The target was the stage 0 sporulation protein A homolog from Lachnospiraceae.

Target sequence: MKKILLIDDNINFLKPLSNLLQKNFDVYMATGVKEAIQILESIHIDMICSDYFMGDGTGLDIIKKVNSLNICIPFIILSGLEDPELIQEVESCHAIFLNKTNPELLSKLCTIGYSE

Starting nanobody, numbered sequentially along the chain: QVQLVESGGGLVQAGGSLRLSCAASGRTSSIKSMGWFRQAPGKEREFVAAIRWSGDDTYYADSVKGRFTISRDNAKNTVYLQMNSLKPEDTAVYYCAAIDVGTSVTISPELYDYWGQGTQVTVSS

Predicted structure:
Amino acid sequence: MKKILLIDDNINFLKPLSNLLQKNFDVYMATGVKEAIQILESIHIDMICSDYFMGDGTGLDIIKKVNSLNICIPFIILSGLEDPELIQEVESCHAIFLNKTNPELLSKLCTIGYSE
Amino acid sequence: QVQLVESGGGLVQAGGSLRLSCAASGRTSSIKSMGWFRQAPGKEREFVAAIRWSGDDTYYADSVKGRFTISRDNAKNTVYLQMNSLKPEDTAVYYCAAIDVGTSVTISPELYDYWGQGTQVTVSS
């Protein structure tokens, strides 16, 4: 199965999403930017799905690190709000924006992860 | 609903070896992964190693890579930590932990659902 890294400091969102995704992915979890980077430096990851605002930084900090490591994998930013300025910033970094409340979130993540 | 009991700790000279065991009991069929953490006096609990309950995926902290090996025996519901080339800085209480949701390996202690009582490892110089 593809390896997905889920990053969110809200455990009450992170763990239920991990449970739903485990049917289609080998799920790895981090609660912030520092932990995410530690995993990315040590484990092969096929797809990243990150919250934007976290206690120790943003999803953009992770994008910058991924680029510096020459990791070329799908990168999704999740947010609860569809802020046009945030969406534009995320897409200018070649990442995909998805809304946390999208009822098709799981199917969209599976499509992105397994698209060929 | 899962109980974890560590054993195998003790006193050992630098350069020596120990093997820790973590026996799981209760509703063990729900376990997805297990890991080892350690905590030295006055320090935060830190990740050591983790293993996925199915498959061969293992992950190690950089400080122990090449010296420690995590393994499992699913028939005994037991995870092992073989610790070789021990150093004084490996001195800590070692904790076993388990996750029963998701198929994840994580370094984040707050994501682990069950914890053992800990076993003391002391490495003398």

Every structure and binding outcome here was predicted by computation, and none was measured.

The first candidate carried D57→T in CDR2 and S104→G in CDR3, which together were predicted to benefit binding. Binder D57 had formed a salt bridge with target K3, but also sat near the like charge of target D26; the neutral threonine only brushed target Y28. Glycine gave up the serine's backbone hydrogen bond to target V27 and lay lightly against V27 and M29. Less repulsion or a closer-fitting loop might have helped, but the mutations could not be judged separately here. This candidate became the template, the best design so far and the basis for further mutations.

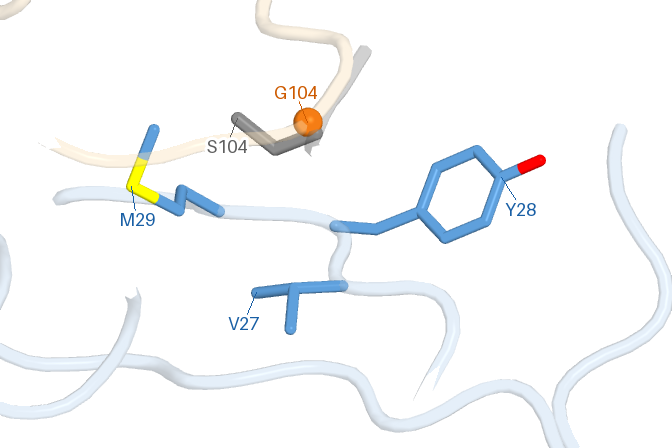
S104→G beside target V27, Y28 and M29, with the old side chain in gray, the new residue in orange and the target in blue. Throughout, dashed lines are the polar contacts of just the one model drawn; the discussion ignores those that don't recur across predictions.

With G102→E and I107→R, both in CDR3, the binder was expected to bind far less avidly than the template. The backbone of G102 had hydrogen-bonded to target N19, and I107 had rested against target E35 and Q38. The candidate could not be placed reliably on the target, so neither long, charged side chain could be singled out as the cause. Both were discarded.

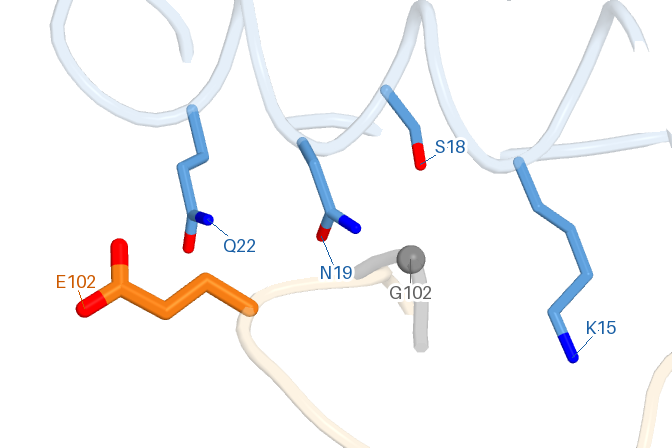
G102→E laid onto the template's pose, near target K15, S18, N19 and Q22.

After G104→V, predicted binding deteriorated sharply. The glycine had lain just within reach of target strand residues V27 and M29, whereas valine yielded no trustworthy complex. A branched side chain probably left the loop too little room or freedom to approach the strand. The template kept G104.

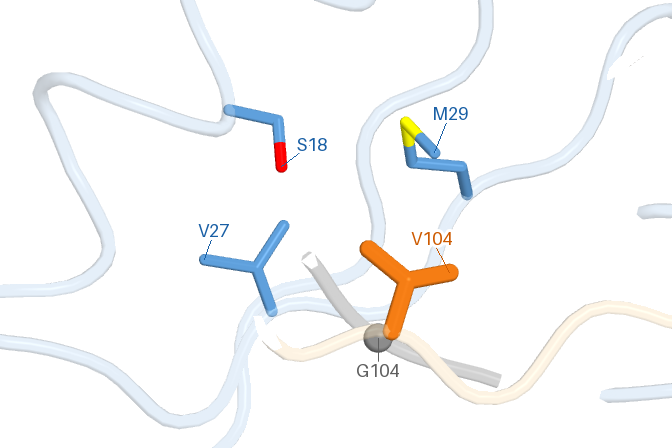
G104→V with target S18, V27 and M29.

Mutated by E110→L in CDR3, the binder was predicted to bind about as strongly as before. Glutamate had contacted target I11 and T31 and hydrogen-bonded to the latter, while leucine merely grazed I11. Those contacts apparently brought little net gain, perhaps because a charged group must shed water to make them. The mutation was not adopted.

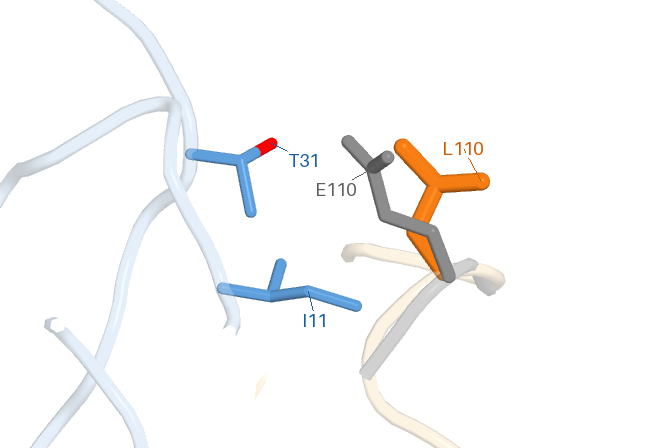
E110→L near target I11 and T31.

Applied to the template, G102→F was predicted to be detrimental to binding. In place of glycine's backbone hydrogen bond to target N19, the phenyl ring lay against target K15, P16 and N19. Binder T103 gained a hydrogen bond to target Q22, but binder V101 lost touch with K15. Covering this largely polar stretch of helix seemed a poor trade for disturbing the loop, and glycine stayed.

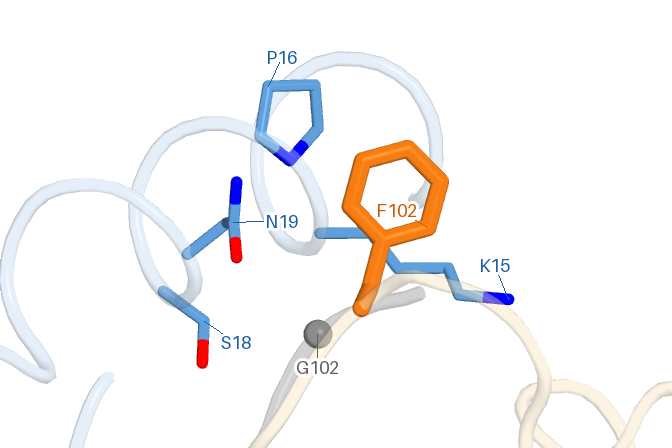
G102→F with target K15, P16, S18 and N19.

The candidate with D100→N in CDR3 was expected to bind more avidly than the template. Neither residue made steady contact with the target, so the effect appeared indirect. Binder V101 now reached target S18 and N19, and the G102 backbone bonded to target Q22, while binder T103 lost contacts with S18 and Q22, and E110 with target I11. Removing a charge while keeping the side chain's shape may have let the loop settle differently. N100 entered the template.

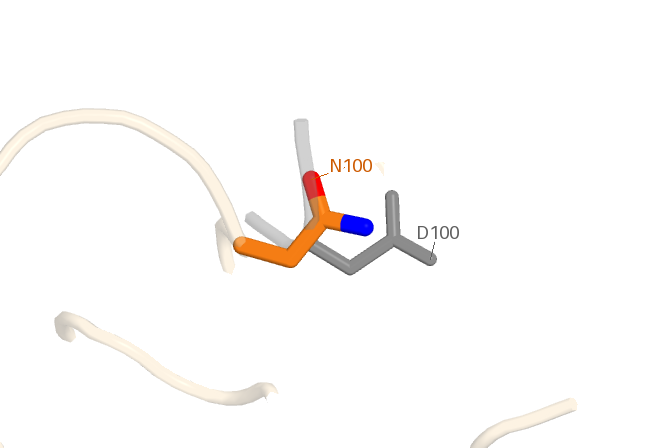
D100→N, with no target residue near enough to be drawn.

Modelled binding deteriorated greatly after R52→K in CDR2 and I107→Y in CDR3. Lysine preserved the salt bridge to target D26. Tyrosine kept isoleucine's contacts with target E35 and Q38 and added a backbone hydrogen bond to E35, while binder E110 drew away from target T31 and E35. These modest changes did not explain so large a loss, and the pair was dropped.

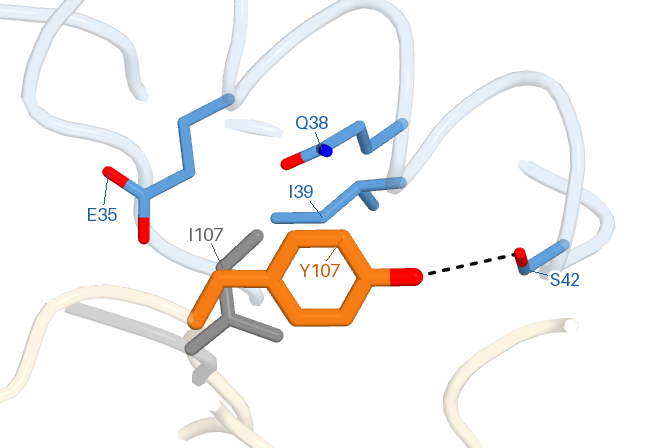
I107→Y beside target E35, Q38, I39 and S42.

Given G102→M, the binder was predicted to bind much less strongly. Glycine had made a backbone hydrogen bond to target Q22, but with methionine no dependable binding arrangement emerged. Since even a flexible, uncharged side chain fared badly, this position probably needed glycine's small size or unusual backbone freedom. The template was unchanged.

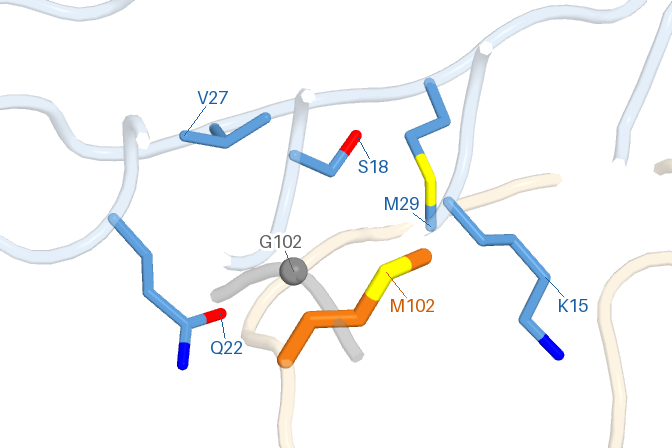
G102→M laid onto the template's pose, among target K15, S18, Q22, V27 and M29.

In CDR1, K32→L was predicted to be highly detrimental. Both residues only skimmed target Q22, and the visible changes lay in CDR3. Binder V105 and T106 gained contacts with target M29, but V101 lost target S18, and G102 and T103 lost hydrogen bonds to target Q22 and D26, respectively. Lysine may have helped position the neighboring loop, and it was retained.

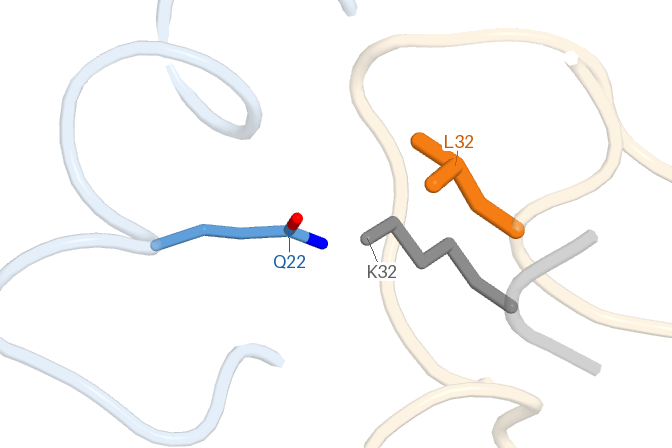
K32→L near target Q22.

The binder with T57→Y was expected to bind far less avidly than the template. Where threonine had scarcely reached target Y28, tyrosine pressed against it and formed a hydrogen bond. Yet binder V101 lost target S18 and N19, and G102 lost its bond to target Q22. The large ring seemingly gained its local contact at the expense of CDR3's fit against the helix. T57 stayed.

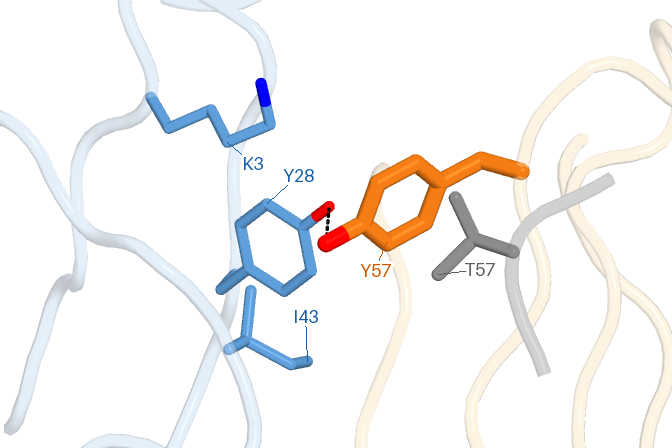
T57→Y with target K3, Y28 and I43.

Predicted binding improved greatly after R52→G. Arginine had formed a salt bridge with target D26, whereas glycine had no lasting contact with the target. However, binder T57 now hydrogen-bonded to target Y28 and nestled against Y28 and I43, although T106 lost its bond to the backbone of target M29. Removing the long side chain plausibly let CDR2 sit closer. An exposed salt bridge, which competes with water, can be worth less than a good fit. This candidate became the template.

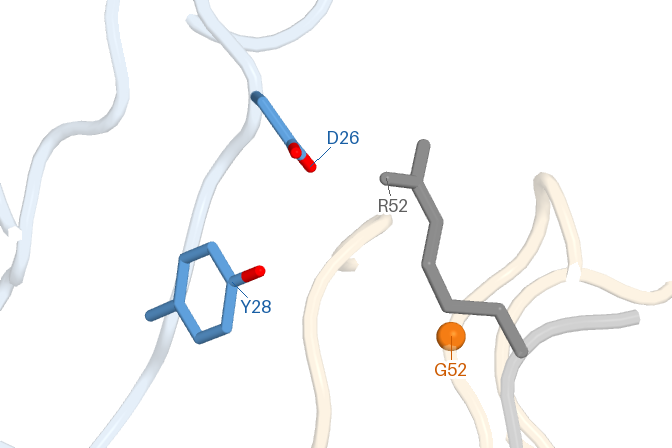
R52→G near target D26 and Y28.

Mutated by S108→L in CDR3, the binder was predicted to bind much less strongly. Serine had hydrogen-bonded to target T31 and E35. Leucine touched the same residues but had no hydroxyl to offer, and binder L111 lost contact with target L14. A nonpolar group probably covered these polar partners without satisfying them, and it was not kept.

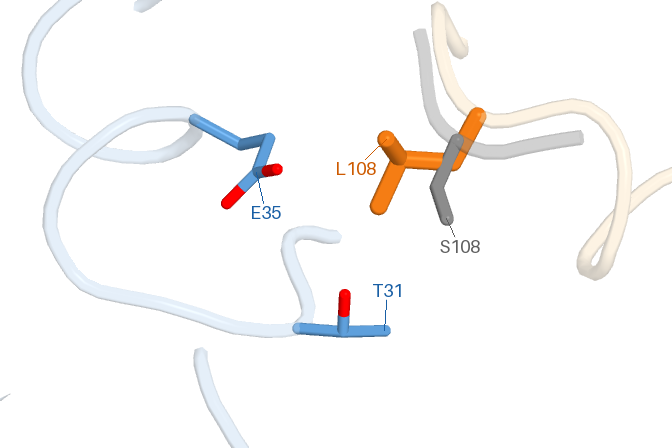
S108→L beside target T31 and E35.

Together, G102→D and S108→A were predicted to be strongly detrimental. Aspartate exchanged the backbone bond to target Q22 for a hydrogen bond to S18 and contact with M29. Alanine lost serine's bonds and only grazed target T31 and E35. In CDR2, Y59 gained contacts along the target helix at Q38, I39 and S42, while T57 lost its bond to target Y28. Either mutation could have caused the decline, and neither was carried forward.

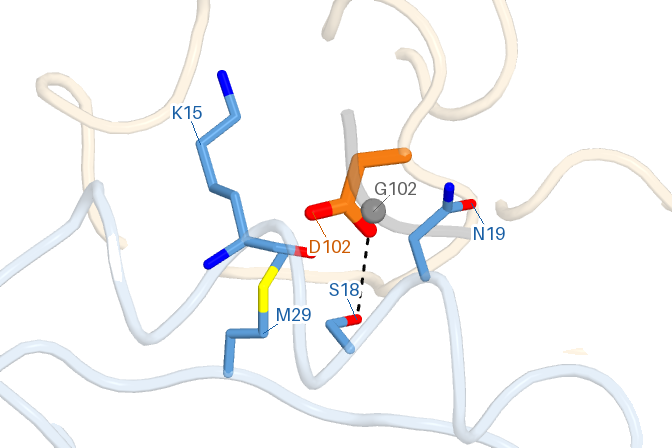
G102→D with target K15, S18, N19 and M29, the old binder laid onto the new pose.

With G104→S, which restored the starting residue, the binder was expected to bind far less avidly. In this template, G104 made a backbone-to-backbone hydrogen bond with target V27. Serine kept it, added a side-chain bond to the V27 backbone and touched target Y28, so the contacts alone did not explain the loss. Taken with the valine result, this suggested that a side chain here crowded or strained the loop. Glycine remained.

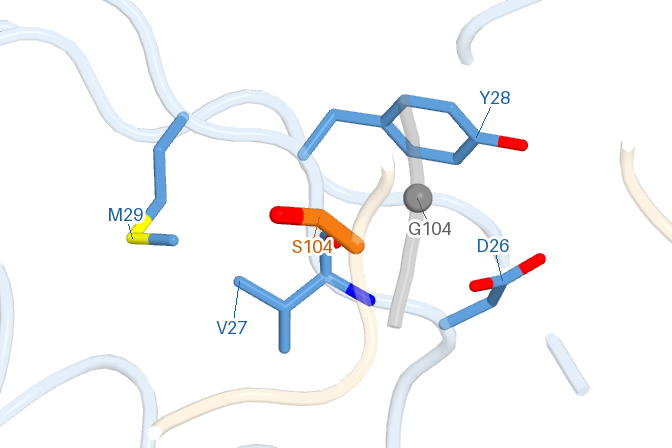
G104→S along target D26, V27, Y28 and M29.

Computed binding remained comparable after V105→Y in CDR3. Like valine, tyrosine leaned on target Y28, and it also reached target I43 and hydrogen-bonded to S42. Binder T106 regained its bond to target M29, but T57 no longer lay against Y28. The site evidently had room for a ring, with gains and losses perhaps cancelling. The template kept valine.

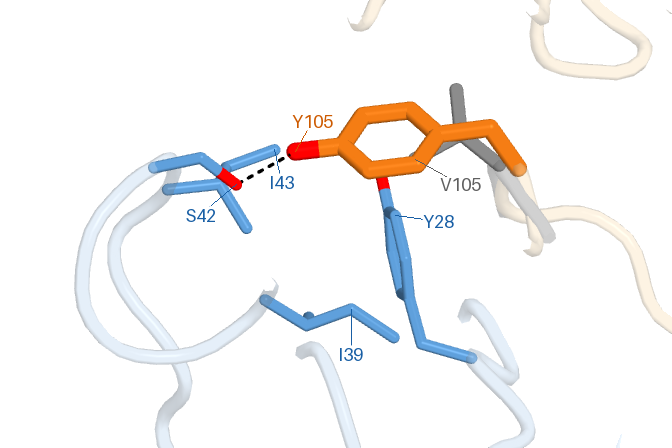
V105→Y among target Y28, I39, S42 and I43.

Given L111→Y in CDR3, the binder was predicted to bind far less strongly. Leucine had occupied a largely hydrophobic patch formed by target I11, L14, K15, M29 and T31, with its backbone bonded to K15. Tyrosine kept these contacts and added a hydrogen bond to the backbone of target D8, but the binder shifted, and T57 lost its bond to target Y28 and its contact with I43. The ring was probably too large to fit without moving the rest of the interface, and it was rejected.

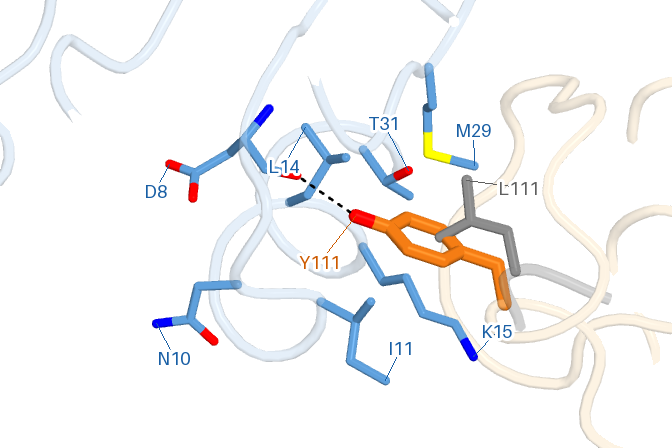
L111→Y among target D8, I11, L14, K15, M29 and T31.

At the same position, L111→Q was predicted to be highly detrimental. Glutamine kept the backbone bond to target K15 and still touched M29 and T31, but lost leucine's side-chain contacts with I11, L14 and K15. A polar amide appeared ill suited to this nonpolar surface, so leucine stayed.

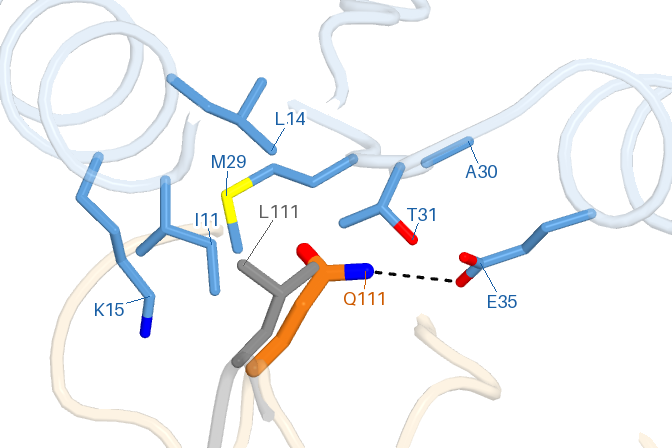
L111→Q with target I11, L14, K15, M29 and T31.

The best design overall combined R52→G, D57→T, D100→N and S104→G. Its interface was modelled with confidence, and it was predicted to bind far better than the starting nanobody.

Final sequence: QVQLVESGGGLVQAGGSLRLSCAASGRTSSIKSMGWFRQAPGKEREFVAAIGWSGDTTYYADSVKGRFTISRDNAKNTVYLQMNSLKPEDTAVYYCAAINVGTGVTISPELYDYWGQGTQVTVSS

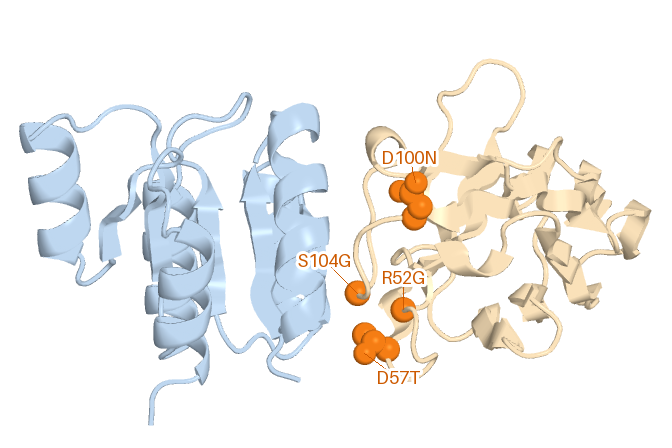
The whole final complex, with the target in pale blue, the binder in pale orange and the side chains that differ from the start as orange spheres.

The predictions favored a binder whose CDR3 carried most of the interface. Binder L111 supplied a medium-sized nonpolar side chain to the patch around target I11, L14 and M29, S108 offered a small hydroxyl to target T31 and E35, and D113, never varied, paired with target K15. Glycine was preferred at binder positions 102 and 104, where the backbone itself bonded to target Q22 and V27, with V101 against the helix and T103 along the strand. Behind these contacts, the models favored neutral asparagine at 100 and lysine at 32. In CDR2, they favored glycine at 52 and a compact threonine at 57, facing target Y28 and I43.

Binder positions 105 and 110 tolerated the replacements tried. The changes to avoid, by these predictions, were side chains at 102 or 104, bulk at 52 or 57, a nonpolar residue at 108, and a larger or more polar one at 111, even when they offered extra contacts.